The target was Niemann-Pick type C2 sterol transporter 3 from Nematostella vectensis: MLVPSSTKTIKYRDCGSQEGEIVGMDISPCDSEPCVLKRGTSVDGSLTFIPHEDLKRAKLSAHAIIDKLPLPLPIPSDACQGYGLSCPVDSGVKSMFKIHQAIESEFPVGNLTLKAAVTDSDTSQVVFCFEVDLEIA

The starting design was a 76-residue minibinder: GEEEEEANKMLRALYVFLRMFFRALRERENGDEDGFDDYYRIQIAFIISVIREFIERNPEKAGEVLRVFIEAFRNA

Here is the predicted structure of the unmutated complex.
Amino acid sequence: MLVPSSTKTIKYRDCGSQEGEIVGMDISPCDSEPCVLKRGTSVDGSLTFIPHEDLKRAKLSAHAIIDKLPLPLPIPSDACQGYGLSCPVDSGVKSMFKIHQAIESEFPVGNLTLKAAVTDSDTSQVVFCFEVDLEIA
Amino acid sequence: GEEEEEANKMLRALYVFLRMFFRALRERENGDEDGFDDYYRIQIAFIISVIREFIERNPEKAGEVLRVFIEAFRNA
């Protein structure tokens, strides 16, 4: 029997969303929590949110927290390019932030926490911030 | 032991993250005046502080950290 690929709505911790609210987060493939992300494969994530202000320019930051040390991820920081957002995003409009990420074959197995935030470049306020626990296998 | 296993796990993570950053820097053939360049400089400086803390906790592994740094740069 083939193991079906499935999308899972996952639990997260809000870490300081100010200028927006997170509606939900999905990861694919994922069939457990924490999601088990297999090395040498790719994962798709999406975050649905509602901005509270018009969002014209935004910056993404992300860290993988391993053994309590936050390791920054070297991903493109312009949240308006390549993540499915059409900036400017109007206030109150439910929007989806998307990422496709390859899991390095040499990455250490075990638990980690992904912490990511999008900050409005014009106001310096955090649009959304989340932490999600993941397992690498 | 478990302490050795956790230290080796962190060394592998450092290798992967450093290689990713060096690769990103190499692939940025555009001008250096972009705020994007400052972002990467800040993140590399942060990684160096993580390395410093790791060496403080695992002084016998300082040579391995140097090897990891060199290999990450070479393989970027």

The site on the target centred on a nonpolar stretch of strand and loop, including Ala64, Ile66 and the run from Leu69 to Pro76. Polar Asp67 and Ser77 bordered it, and a neighbouring loop presented Glu104, Glu106, Phe107 and Pro108. All structures and outcomes here were computed, and none was tested by experiment. Each step made replacements in the template, the best design so far.

Step 1, F17Y in the binder's first helix, was inferior by the score. It added a hydroxyl to an aromatic ring, but neither the starting design nor the variant could be placed reliably on the target, so no contact explained the result.

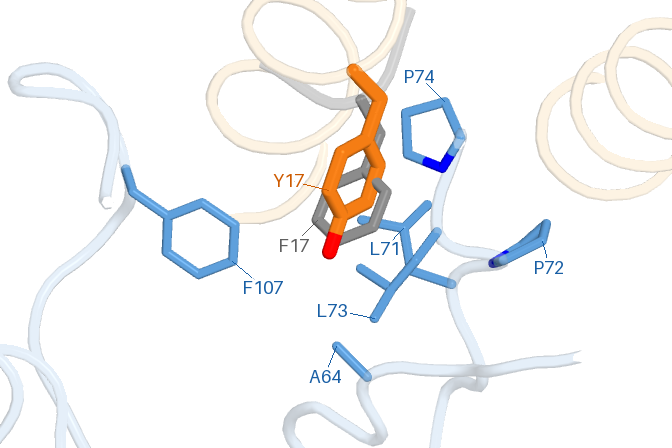
F17Y near target Leu71, Leu73 and Phe107, with the old side chain gray, the new one orange and target residues blue. Here and below, any dashes link polar atoms that lie close in one sampled model; a bond that most other predictions lack is treated as absent in the text.

Step 2 combined R19E and F36L and also scored as inferior. One replacement reversed a charge in the first helix, and the other shrank a nonpolar side chain in the second. The binder's position remained uncertain.

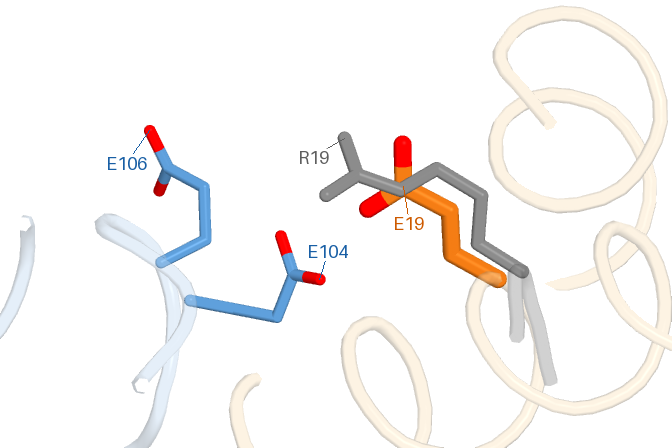
R19E beside target Glu104 and Glu106.

In step 3, M10N with Y15F left the score essentially unchanged. Binder position 10 became polar and position 15 lost a hydroxyl, with no dependable binding mode emerging. Neither replacement was kept.

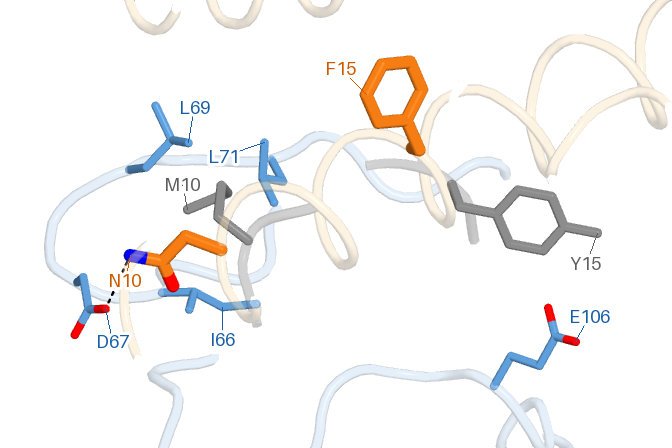
M10N and Y15F with target Ile66, Asp67, Leu69, Leu71 and Glu106.

Step 4 paired A13M with M20Y, giving a design inferior by the score. Both added bulk to the first helix, but without a trustworthy pose the cause stayed unclear.

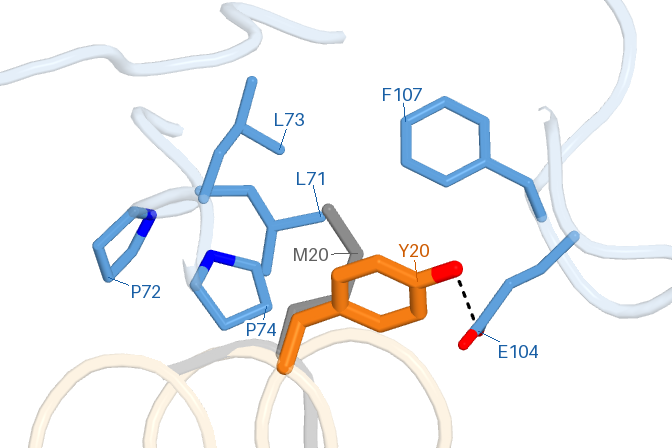
M20Y near target Pro74, Glu104 and Phe107, with the old binder laid onto the new pose.

A13L alone, in step 5, was inferior as well. Enlarging this small side chain did not settle the binder on the target, and the starting design remained the template.

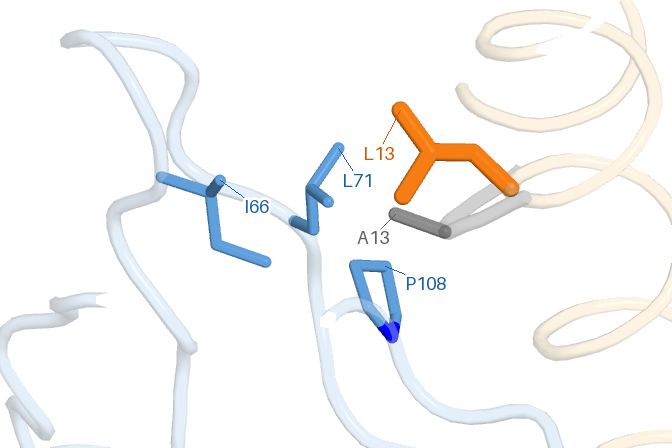
A13L among target Ile66, Leu71 and Pro108.

Step 6 introduced E6N and F36E, and the result was far superior by the score. A well-defined pose appeared, although binder Asn6 only grazed target Asp67 and binder Glu36 made no lasting contact. Exchanging a possibly exposed phenylalanine for a charged residue may have discouraged competing orientations, but the two effects could not be separated. Both replacements entered the template.

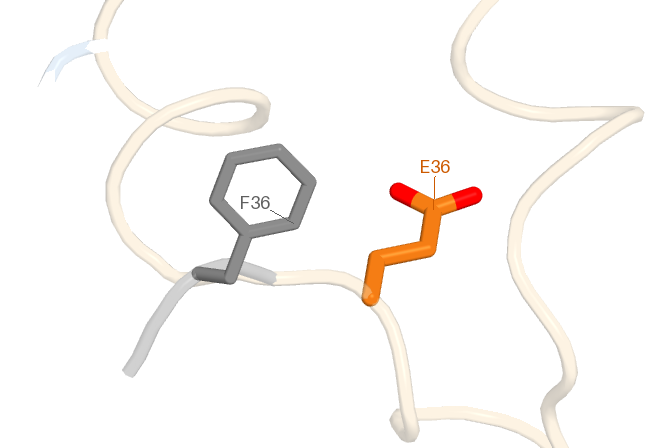
F36E, with the old binder laid onto the new pose and no target residue close enough to draw.

Step 7 tried F17Y on this new template and proved far inferior by the score. Binder Phe17 had nestled among target Ala64, Leu71, Pro72, Leu73 and Phe107, whereas with tyrosine the pose became unreliable again. Burying a hydroxyl without a hydrogen-bond partner is costly, which probably made this nonpolar pocket a poor home for it.

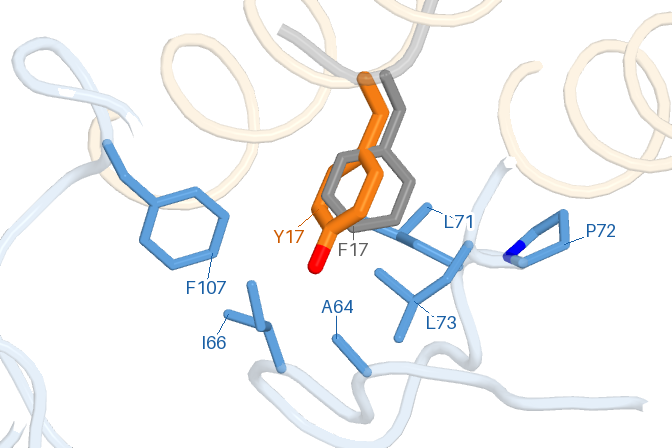
F17Y among target Ala64, Ile66, Leu71, Pro72, Leu73 and Phe107.

F46Y, in step 8, scored level with the template and was not adopted. On the binder's second helix, Phe46 had rested against target His63, Pro70 and Pro72. Tyrosine kept both prolines and hydrogen-bonded to the Pro70 backbone, but lost His63, while binder Val50 lost target Leu69. Here the hydroxyl found a partner, although the lost packing may have cancelled the benefit.

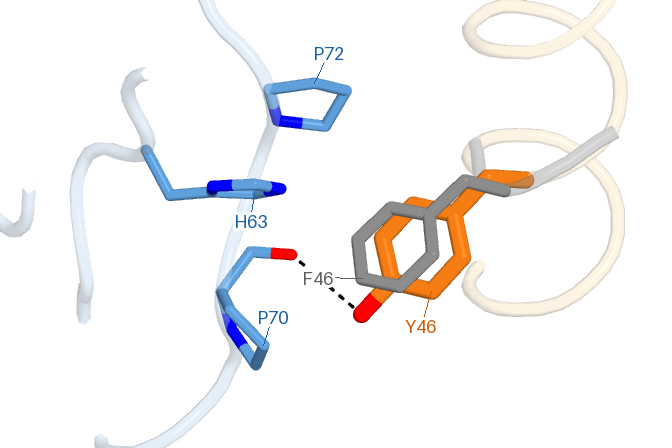
F46Y beside target His63, Pro70 and Pro72.

Step 9, D37L, was far superior by the score and was carried forward. The contacts did not explain this: neither side chain at this second-helix position steadily touched the target, and binder Met20 even lost its packing against target Glu104. Leucine favors a helix more than aspartate does, so it may have steadied the binder's own fold.

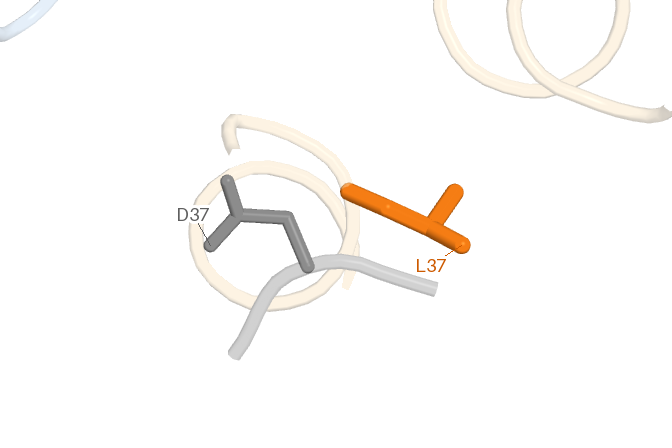
D37L, with no target residue near enough to be shown.

K9D and F46L together made step 10 inferior by the score. Binder Lys9 had leaned on target Ile66 and hydrogen-bonded to the backbone of target Asn111, while binder Phe46 had covered target Pro70 and Pro72. Neither shorter side chain held a contact. New packing of binder Val16 on target Pro108 and binder Phe17 on target Ile66 apparently did not compensate.

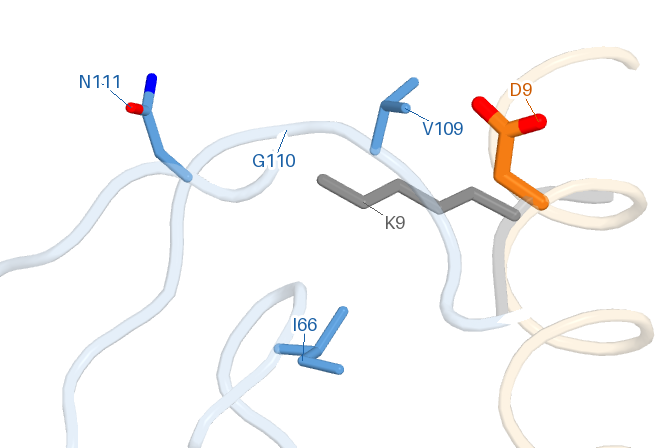
K9D near target Ile66, Val109, Gly110 and Asn111.

Step 11 brought A24M and Q43R, which scored as far inferior. Binder Met24 reached target Pro74 where alanine had made no steady contact, and binder Arg43 touched target Pro72 as glutamine had. Binder Met10 gained target Leu71, but binder Tyr40 lost Pro74. Methionine may have crowded out the tyrosine, or the new charge may have suited the nonpolar surface poorly.

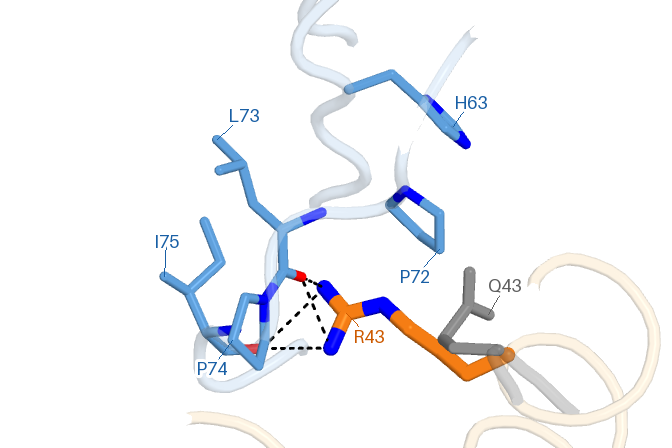
Q43R near target His63, Pro72, Leu73, Pro74 and Ile75.

With L14F and R57K, step 12 was superior by the score, and both joined the template. Binder Leu14 had only brushed target Leu71, whereas the larger phenylalanine packed against it. Binder Lys57 gave up arginine's faint contacts with target Asp67 and Leu69. Binder Met10 gained target Asp67 and binder Phe17 gained target Ile66, while binder Lys9 and Glu53 lost target Ile66 and Leu69, respectively. Better coverage of Leu71 was a plausible cause, though this step alone could not establish it.

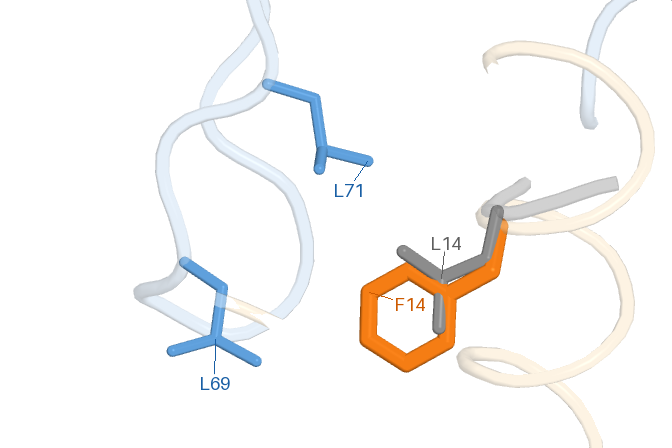
L14F beside target Leu69 and Leu71.

Step 13, F14L with Y40R, came out far inferior by the score. Binder position 14 again scarcely reached target Leu71, and binder Met10 lost target Asp67. Binder Arg40 retained tyrosine's contact with target Pro74 and added a hydrogen bond to the backbone of target Ile75. That extra bond did not rescue the pair.

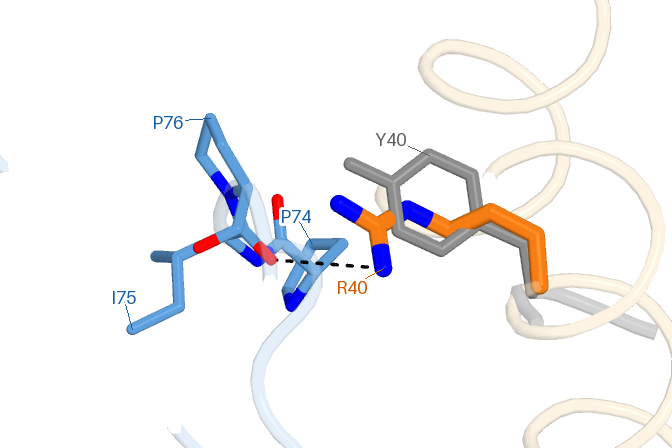
Y40R beside target Pro74, Ile75 and Pro76.

In step 14, K9I and A13L yielded an inferior score. Neither lysine nor isoleucine at binder position 9 held a contact in this template. Binder Ala13 had touched only target Pro108, and leucine extended to Ile66 and Leu71 too. Binder Tyr40 gained target Ile75, but binder Met10 lost target Ile66 and Asp67, and binder Phe14 lost target Leu71. Leucine seemed to take surface from its neighbours.

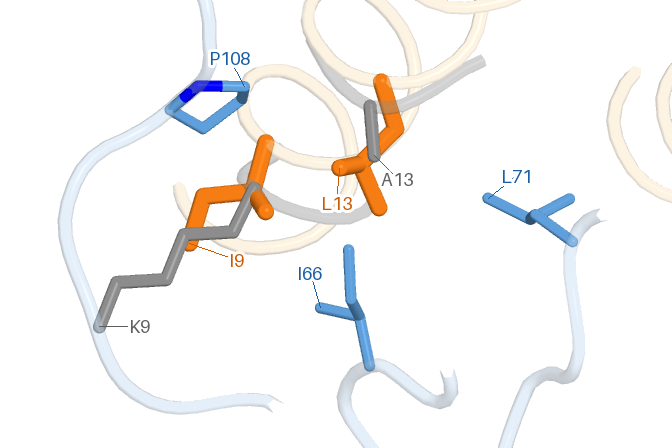
A13L and K9I with target Ile66, Leu71 and Pro108.

Y39N made no appreciable difference to the score in step 15 and was not retained. Binder Tyr39 had lain against target Ser77, which asparagine hardly reached, suggesting that this peripheral packing contributed little.

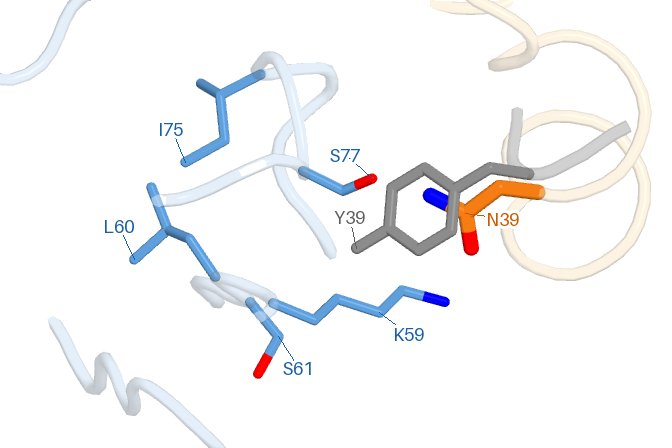
Y39N near target Leu60, Ser61, Ile75 and Ser77.

Step 16 joined F17V to E36I and was far inferior by the score. Binder Phe17 had filled the pocket between the target's strand residues and its Phe107 and Pro108, but valine reached only target Leu71. Binder Glu36, which by now hydrogen-bonded to the side chain and backbone of target Ser77, gave way to an isoleucine with no stable contact. Binder Tyr40 also lost target Pro74, while binder Arg12 and Val16 gained target Pro108 and Glu104, respectively. The emptied pocket, the missing bonds or both could have caused the drop.

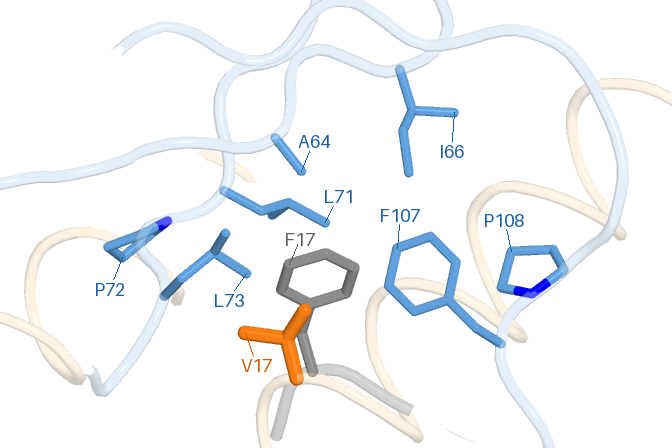
F17V among target Ala64, Ile66, Leu71, Leu73, Phe107 and Pro108.

Step 17, K57R, scored on a par with the template, so lysine stayed. Neither side chain engaged the target steadily. Because this reversal isolated binder position 57, it pointed to L14F as the source of the gain in step 12.

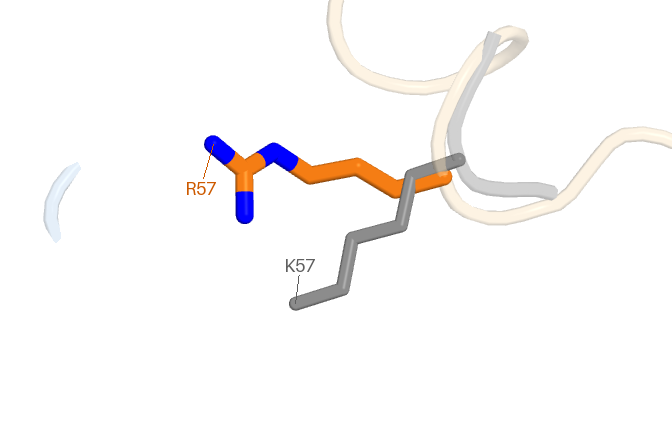
K57R, with no target residue within drawing distance.

Step 18 combined A13L with Y39N and was roughly equal to the template by the score, so neither was kept. Binder Leu13 again added target Ile66 and Leu71 to its Pro108 contact, with the same losses at binder Met10 and Phe14 and the same gain at binder Tyr40 as in step 14. Binder Asn39 only skimmed target Ser77. Leucine thus appeared to redistribute packing, at best breaking even.

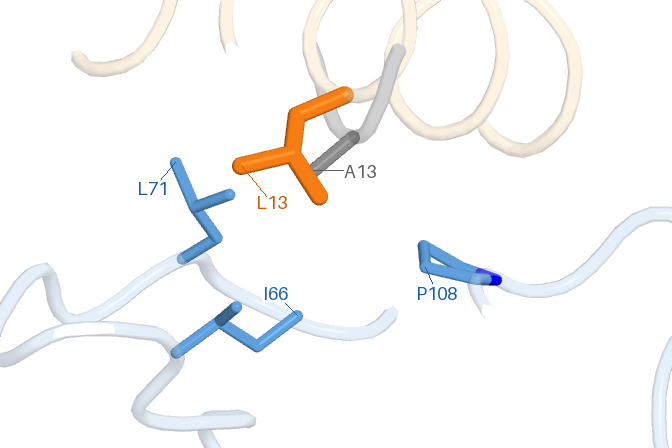
A13L beside target Ile66, Leu71 and Pro108.

The best design carried E6N, L14F, F36E, D37L and R57K, had a confidently predicted interface and was far superior to the start by the score: GEEEENANKMLRAFYVFLRMFFRALRERENGDEDGELDYYRIQIAFIISVIREFIEKNPEKAGEVLRVFIEAFRNA

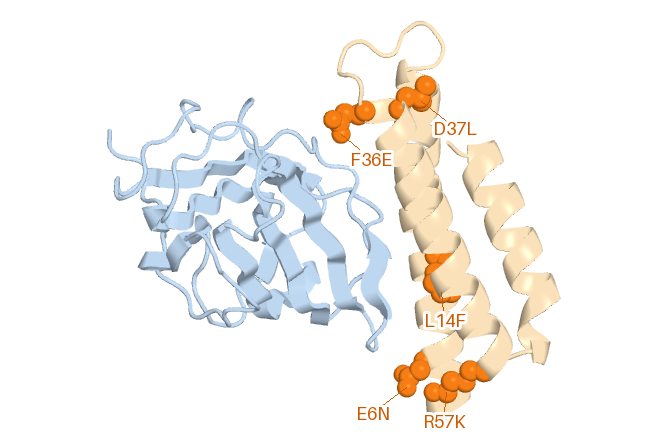
The whole final complex, with the target pale blue, the binder pale orange and side chains that differ from the start as orange spheres.

Overall, the predictions favored a nonpolar face on two helices, centred on binder Phe17 in the pocket around target Leu71, Leu73 and Phe107, with binder Phe14 also covering Leu71. Binder Phe46 lay over target Pro70 and Pro72, where tyrosine was tolerated too. Binder Met10, Val16, Met20, Phe21, Tyr40, Gln43, Ile47 and Val50 extended the packing, and a small alanine sufficed at position 13. At the rim, binder Arg19 formed modelled salt bridges with target Glu104 and Glu106, binder Arg23 paired with Glu104, and binder Glu36 hydrogen-bonded to target Ser77. Away from the contacts, leucine was strongly preferred to aspartate at binder position 37.

The predictions disfavored a hydroxyl at binder position 17 and gave no reward for extra bulk at 13. On the less certain evidence of paired replacements, they also argued against shrinking the aromatic side chains at 14, 17 or 46, enlarging position 24, or placing arginine at 40 or 43.